# Editing a minibinder against CoA pyrophosphatase

The target was a CoA pyrophosphatase from an Ignavibacteria bacterium, possibly a single domain of the full protein. Its site combined strands rich in aromatic side chains, short helical stretches, and loops bearing both hydrophobic and polar residues.

Target sequence: MQDNKNKIEIIKFISERLKSHLPGREAQIKMAPSIDGQLIRGFDAPKNARASSVLLLLFPNHDDSDLSILFTLRSNNLNSHSGQISFPGGRKEKHETLIETALRETREEIGIETSGIQILGKLSTLYVPPSNAIIHPFVAYLDYLPETKPNQNEVVEVFPVSLNYFFENQYEKEVWGYNGYNMVVPLWKVHKTTPLWGATAMILMEFLTLLKE

Starting binder, a helical design of 93 residues: MAERLSEEEIESLIEGFAYGGVNKAEYFERVFEFLFSRPASFSEEQLRRLREKYEDFRADRDSPDGRAFAERFRTPRDTFFFLADILSIVRSR

Folding the sequences together gives this model.
Amino acid sequence: MQDNKNKIEIIKFISERLKSHLPGREAQIKMAPSIDGQLIRGFDAPKNARASSVLLLLFPNHDDSDLSILFTLRSNNLNSHSGQISFPGGRKEKHETLIETALRETREEIGIETSGIQILGKLSTLYVPPSNAIIHPFVAYLDYLPETKPNQNEVVEVFPVSLNYFFENQYEKEVWGYNGYNMVVPLWKVHKTTPLWGATAMILMEFLTLLKE
Amino acid sequence: MAERLSEEEIESLIEGFAYGGVNKAEYFERVFEFLFSRPASFSEEQLRRLREKYEDFRADRDSPDGRAFAERFRTPRDTFFFLADILSIVRSR
């Protein structure tokens, strides 16, 4: 009863923040890796960039006042995103909207029912030049703990991370040095084997920055 | 006119990896395709070494069950190590 009112207020707050000025690239680049002291720059997307969507799904954890974010650990086979932590998502198909892409990919990859998912808003896009892909992140809410059935061809594991974890814990930086190259990688250690880094971390940093401003 | 890859071109080679969200097999196919589309940017020895790295990559990719590929690219750090080998060849001139 009171817990439902608190969740409604939190979701309203997030929805309103998503309509305001987004933190944008300046927040995203805080989690961008650097190589030999050069920050990996984002480029503006060309008009022929191929659209993709991802879903940052919020849902209640065991504590009604605490929200969690749902992540996937991608399969490390030839047909998948190579053993990385990511949001559910994928390439837009011709006859669907970007929101429909995010929901379809979520259903296909992690097997949840998407009819109850409420879209709260959108974060800034992120262009990935080598794939010529522009990623459209959507923030969404489900008011219960979803039952998941991961598609084992694409996803090894689906796991939650508390939103409070990200507010209570600083990201770390690791140095991956090899053969004369040093890559400084900002990351969160949210999984026992695999760090949260790269584009997913960049998108997440914008979301966290939005909630703090 | 300089034939070498610029720092901006080198940065572009790694951006897909650094941003994540791409298939490792597809990513490295694009990296090698880009490098081989620019043969004038490399010496004969660089091209020989790049072809050798490509053949190693293809052998792992084409293994019957994909196990060799999965072992080579087991972690993002291992994947960076393979990219760093390629970059070392690109800059060895």
């Amino acid at each position: 009863m009171q817990d439902n009112k608190n969740k409604i207020e939190i979701i309203k707050f997030i929805s309103e923040r998503l309509k305001s000025h987004l933190p944008g690239r300046e927040a995203q680049i805080k989690m961008a890796p650097s190589i030999d002291g050069q920050l990996i720059r984002g480029f503006d997307a060309p008009k022929n960039a191929r659209a993709s969507s991802v879903l940052l799904l919020l849902f209640p954890n065991h504590d009604d006042s605490d929200l969690s974010i749902l992540f996937t650990l991608r399969s490390n086979n030839l047909n998948s995103h190579s053993g990385q932590i990511s949001f559910p998502g994928g390439r837009k198909e011709k006859h669907e909207t970007l929101i429909e892409t995010a929901l379809r990919e979520t259903r296909e990859e992690i097997g949840i029912e998407t009819s109850g998912i409420q879209i709260l808003g959108k974060l800034s896009t992120l262009y990935v030049p080598p794939s010529n892909a522009i990623i459209h992140p959507f923030v969404a809410y489900l008011d219960y703990l979803p039952e998941t059935k991961p598609n084992q061809n694409e996803v090894v594991e689906v796991f939650p991370v508390s939103l409070n974890y990200f507010f209570e814990n600083q990201y770390e930086k690791e140095v991956w040095g090899y053969n004369g190259y040093n890559m400084v990688v900002p990351l969160w250690k949210v999984h026992k084997t695999t760090p949260l880094w790269g584009a997913t971390a960049m998108i997440l940093m914008e979301f966290l920055t939005l909630l703090k401003e | 006119m300089a034939e070498r890859l610029s720092e901006e071109e080198i940065e572009s080679l790694i951006e897909g990896f650094a941003y994540g969200g791409v298939n490792k097999a597809e990513y490295f196919e694009r990296v090698f395709e880009f490098l081989f589309s620019r043969p004038a940017s490399f010496s004969e020895e660089q091209l020989r070494r790049l072809r050798e790295k490509y053949e190693d990559f293809r052998a792992d990719r084409d293994s019957p069950d994909g196990r060799a590929f999965a072992e080579r690219f087991r972690t993002p750090r291992d994947t960076f190590f393979f990219l760093a080998d390629i970059l070392s060849i690109v800059r060895s001139r």

Nothing here was measured: all structures and outcomes are computed predictions.

At the start, binder helix 1 lay along target I35, I40 and R41, while helix 5 covered target W176, Y178 and Y181. The binder's middle helices and loops approached target N76 and L78. Each round edited the best design so far, called the template.

## The aromatic contacts of helices 1 and 5

Round 1 combined E7A and F80L, and the design ranked worse. Binder E7 had made no steady contact, whereas F80 in helix 5 had rested against target W176, Y181 and M183. The variant could not be placed reliably. Leucine may have filled that aromatic patch poorly, but the edits were not separated.

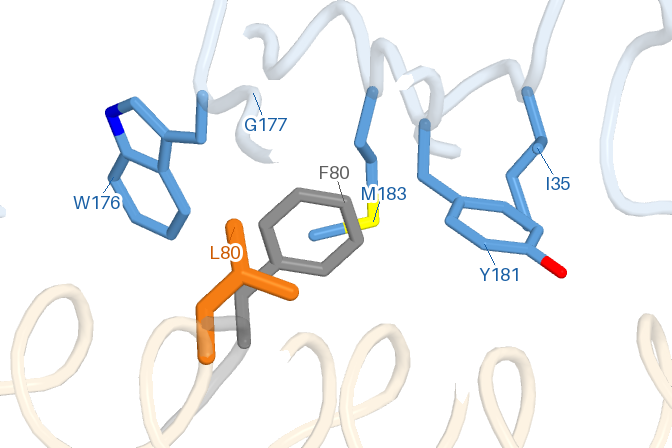
F80L beside target W176, Y181 and M183, with the old side chain gray, the new one orange and target residues blue. The close-ups each come from a single predicted structure, whose polar contacts are dashed; the description keeps to bonds found in a majority of the models.

Round 2 tried Y19W, and the modelled interface improved. In helix 1, tryptophan kept tyrosine's contacts with target I40, L126, V128 and M202, along with the backbone hydrogen bond to target A199. It gave up a hydrogen bond to the backbone of target R41 but reached target P129 and P130. The larger ring probably covered this hydrophobic pocket more fully. This design became the template.

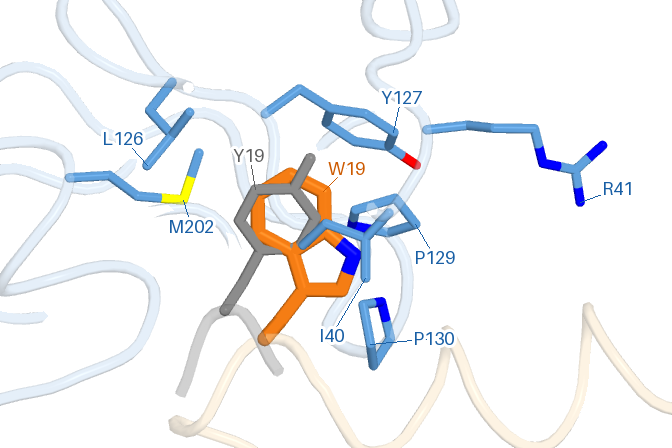
Y19W among target I40, R41, L126, P129, P130 and M202.

## The loops around target R41 and L78

Round 3 paired S12E with E15L in helix 1 and ranked far worse. Binder E15 had formed a salt bridge with target R41 and a hydrogen bond to its backbone. Leucine can make neither with its side chain, and kept only the contact with target I40. Binder position 12 also lost its faint contact with target R41. Losing the polar anchor seemed the likelier cause.

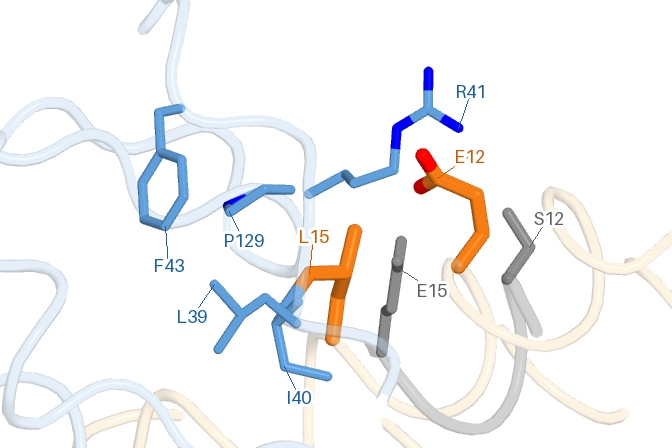
E15L and S12E near target I40, R41 and F43.

In round 4, with S12E, E15L and D85E, the modelled interface deteriorated sharply. The bonds from binder position 15 to target R41 vanished again. In helix 5, the longer E85 hydrogen-bonded to target Y178 instead of N179, an exchange that did not rescue the design.

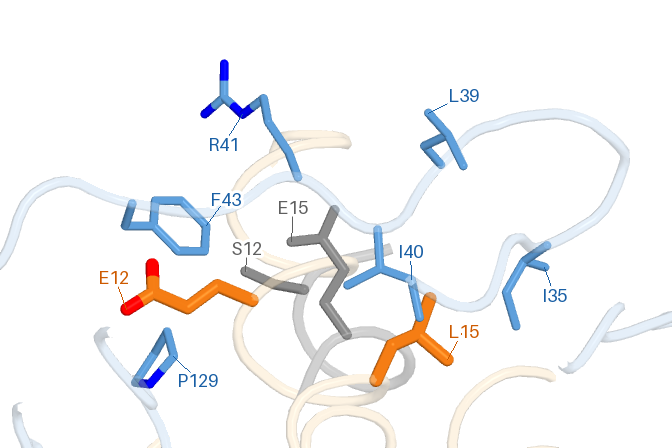
E15L and S12E with target I35, I40 and R41.

Round 5 made A25L alone and ranked about level with the template. In helix 2, leucine reached target L78, where alanine had made no steady contact. Binder F81 also gained target W176, while binder A18 lost target P33. These small changes may have cancelled out, and the edit was not kept.

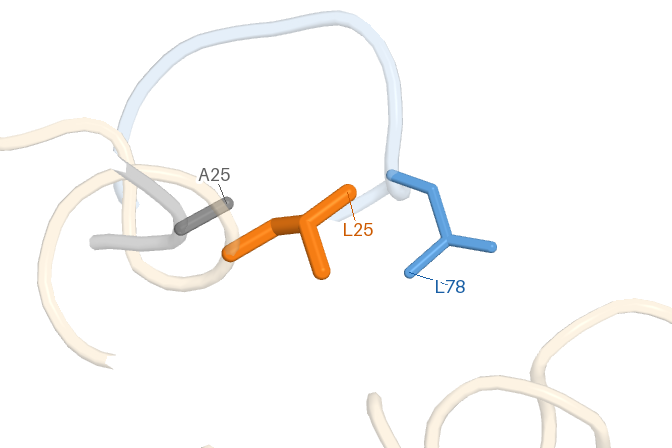
A25L next to target L78.

Round 6 brought together S12E, E15L and R61P, and the result ranked far worse. Binder L15 again touched target I40 without holding R41. In helix 3, proline removed a glancing contact with target L78 and may have strained the helix, although the other two edits had already fared badly without it.

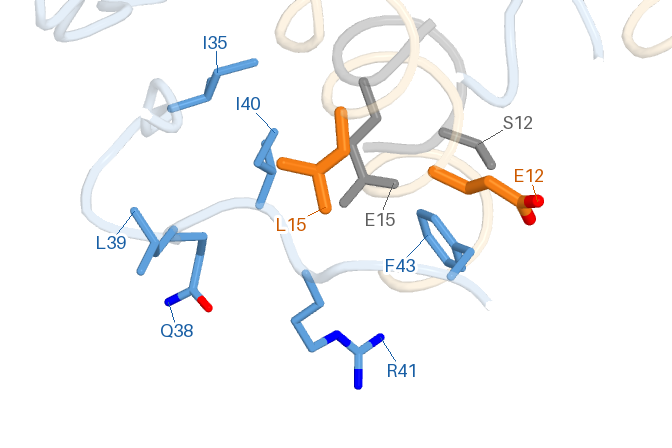
E15L and S12E alongside target Q38, L39, I40 and R41.

## Helix 5 and the middle of the binder

With F73Y, R74K and F81L in round 7, the modelled interface deteriorated. In the binder loop, Y73 gained a backbone hydrogen bond to target N76, which K74 grazed. In helix 5, position 81 exchanged target Y178 for G177, binder F80 and A84 lost target Y181, and binder D85 lost its hydrogen bond to target N179. This suggested a loosened helix 5, though no single edit could be blamed.

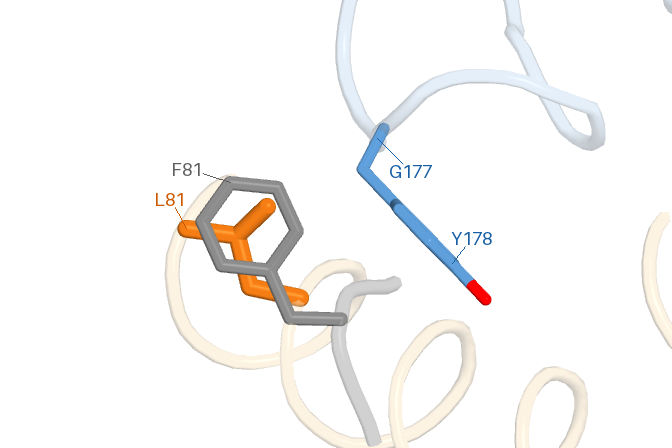
F81L beside target G177 and Y178.

Round 8 introduced F69R, D85Y and L87F, which together ranked far worse. Binder F69 had only brushed target L78. Binder D85 had engaged target Y178 and N179, and binder L87 had lain against target Y181. No dependable placement emerged for the variant, so crowding by the new rings in helix 5 was only a possible explanation.

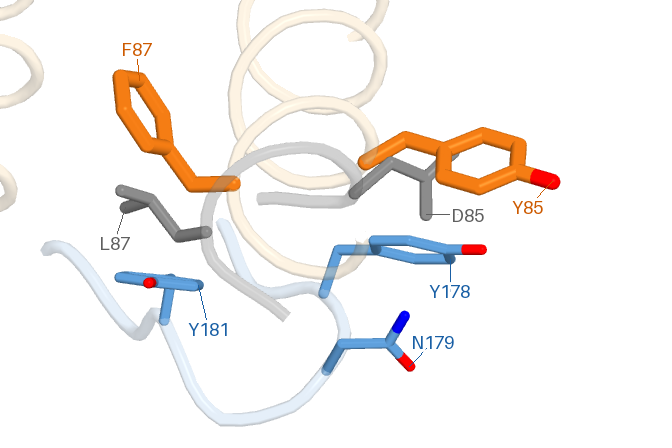
D85Y and L87F near target Y178, N179 and Y181.

Round 9 tested D85E by itself, leaving the ranking essentially unchanged. Glutamate stayed against target Y178 but lost the hydrogen bond to target N179, from which binder S88 also withdrew. That bond therefore appeared dispensable. The template kept D85.

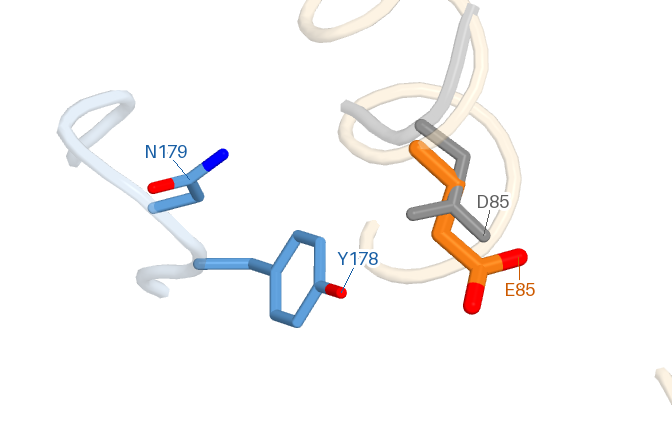
D85E with target Y178 and N179.

Round 10 joined A25L and F28L in helix 2, and the design ranked better. Binder L25 again met target L78, while position 28 had no steady target contact before or after. Elsewhere, binder E11 gained a salt bridge to target R41 and binder W19 a hydrogen bond to its backbone, although binder F17 lost target M183.

Since A25L alone had been neutral, the gain pointed to F28L or the pairing, perhaps through repacking within the binder. Both edits entered the template.

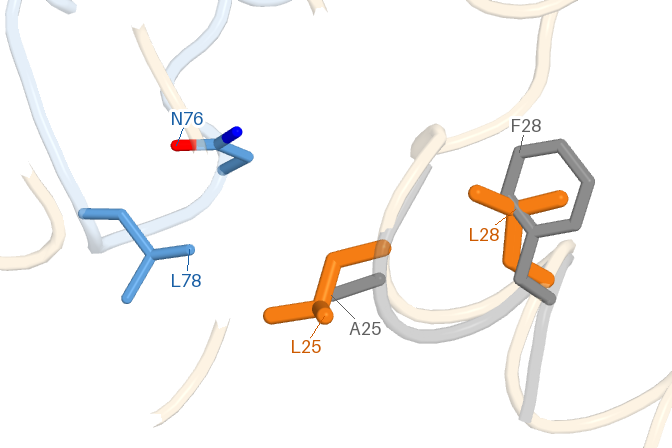
A25L and F28L near target N76 and L78, with the old binder laid onto the new pose.

Round 11, R77K, made no appreciable difference to the ranking. Near the start of helix 5, lysine leaned on target W176 as arginine had, plausibly because both can lay a long, positively charged side chain against the ring. The template stayed as it was.

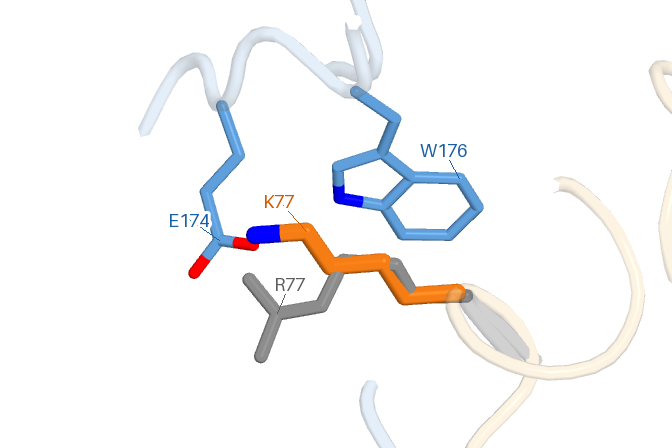
R77K beside target E174 and W176.

After R74S and F81V in round 12, the modelled interface neither improved nor deteriorated noticeably. Serine dropped a marginal contact with target H81. Valine lost target W176 but, unlike the leucine of round 7, retained target Y178. A ring thus seemed optional at binder position 81. Neither edit was carried forward.

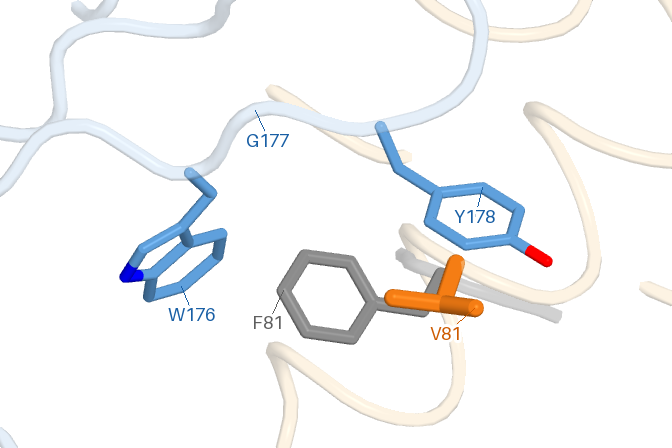
F81V with target W176, G177 and Y178.

Round 13 combined F17L, P76A and R77E and ranked far worse. Binder F17 had contacted target W197, binder P76 had nestled among target W176, P195 and W197, and binder R77 had flanked target W176. The variant's position was too uncertain to assign contacts. Shrinking two side chains and reversing a charge around these tryptophans may have undermined the whole patch.

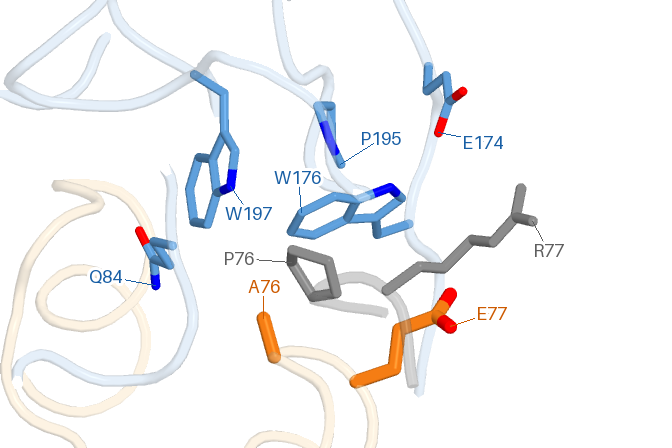
P76A and R77E among target E174, W176, P195 and W197.

## Helix 1 and the loop that follows it

Round 14 made V22A and R61E, and the modelled interface deteriorated greatly. Binder V22 had sat against target P130, whereas alanine merely skimmed target S82 and Q84. Binder position 61 stayed in faint contact with target L78. Farther away, binder E11, E15 and W19 lost salt bridges or hydrogen bonding to target R41. Valine may have helped seat helix 1, but the charge reversal could also have contributed.

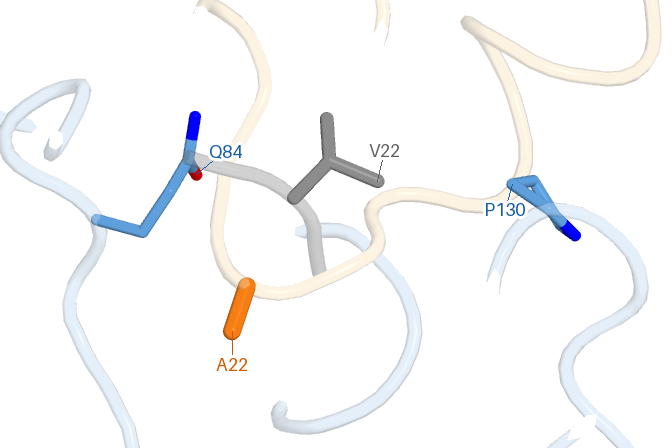
V22A near target Q84 and P130.

Round 15 applied I10V, E11L and G21D, and this combination ranked better. Binder position 10 remained at the fringe of target Y181. Binder position 11 lost its salt bridge to target R41, but binder E8, a helical turn away, formed one instead.

In the loop, binder D21 settled against target V128 and A199, where glycine had made no steady contact. Added contact or a less flexible loop might explain the gain, though no edit was isolated. All three passed into the template.

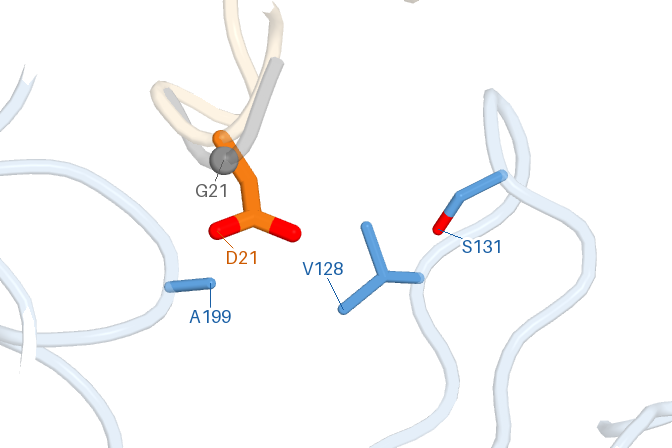
G21D beside target V128, S131 and A199.

In round 16, E15L with F73L ranked far worse. Binder L15 found hydrophobic partners in target I35, I40 and M183, but glutamate's bonds to target R41 were gone. The binder shifted, and its W19 lost target F43 and the hydrogen bond to target R41. Binder position 73 made no steady contact in either form, making E15L the stronger suspect.

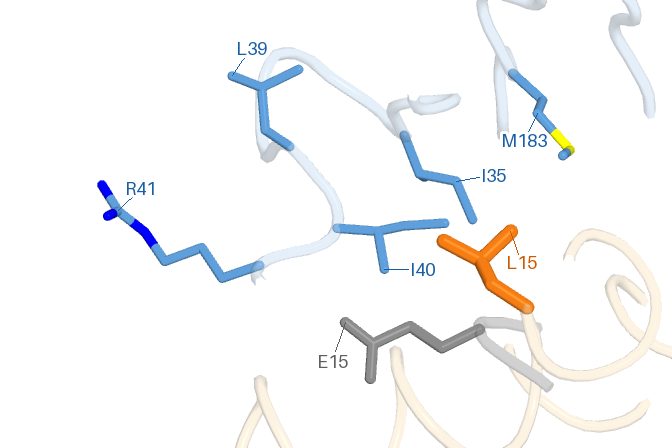
E15L among target I35, I40, R41 and M183.

Round 17 grouped E15L, R74S and R77K, and the modelled interface deteriorated severely. Binder K77 preserved the contact with target W176, and position 74 traded a light touch on target T193 for one on N76. Binder L15 contacted only target I40, the pose moved, and binder W19 suffered the same losses as in round 16. R74S and R77K had been tolerated earlier, which again implicated E15L.

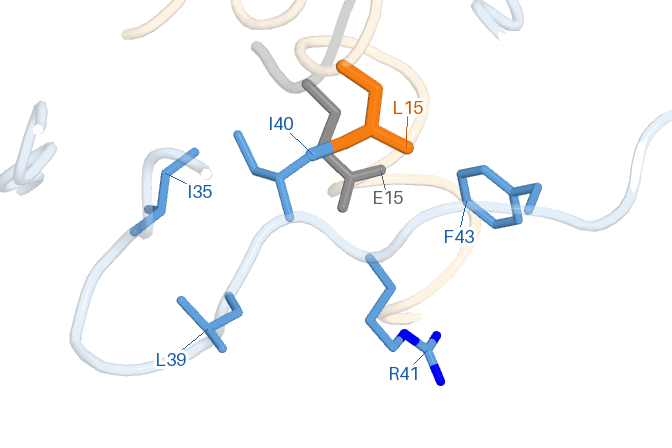
E15L near target I35, I40, R41 and F43.

Round 18 carried I14L, E15L and D85E, and it ranked far worse. Binder L14 kept isoleucine's contacts with target I35 and Y181, while binder E85 hydrogen-bonded to target Y178 in place of N179. Binder L15 lay against target I35 and I40, and the polar links from binder positions 8, 15 and 19 to target R41 all disappeared. Hydrophobic contact apparently could not replace that network.

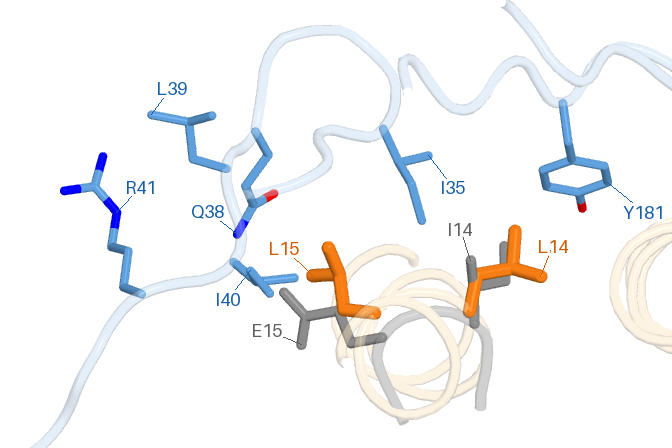
E15L and I14L with target I35, I40, R41 and Y181.

## The whole interface

The best design was the template from round 15, carrying I10V, E11L, Y19W, G21D, A25L and F28L. It ranked far better than the start, and its interface was predicted with confidence.

Final sequence: MAERLSEEEVLSLIEGFAWGDVNKLEYLERVFEFLFSRPASFSEEQLRRLREKYEDFRADRDSPDGRAFAERFRTPRDTFFFLADILSIVRSR

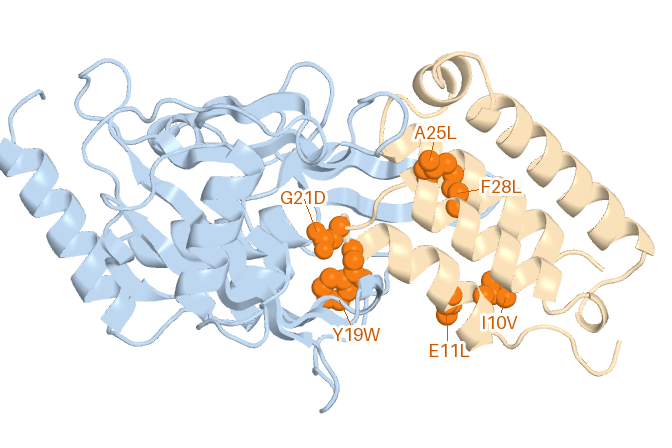
The final complex, with the target pale blue, the binder pale orange and side chains that differ from the start as orange spheres.

In helix 1, the predictions favored tryptophan at binder position 19, in the pocket lined by target I40, V128, P129, P130 and M202. This was the only improvement traced to a lone edit. They also favored acidic partners for target R41, above all binder E15, supported by E8 or E11. Every design containing E15L ranked far worse, although that edit never appeared alone.

Just beyond that helix, the favored binder had D21 against target V128 and A199, V22 against target P130, and L25 against target L78, accompanied by L28 away from the interface. The evidence for these preferences came from grouped edits.

On the target's aromatic patch, the predictions favored keeping the binder's hydrophobic F17, P76, F80 and L87. They tolerated lysine at binder position 77, valine at 81 and glutamate at 85. They argued against combinations that shrank side chains around target W176 and W197, added bulky rings beside target Y178 and Y181, or traded the polar hold on target R41 for hydrophobic contact.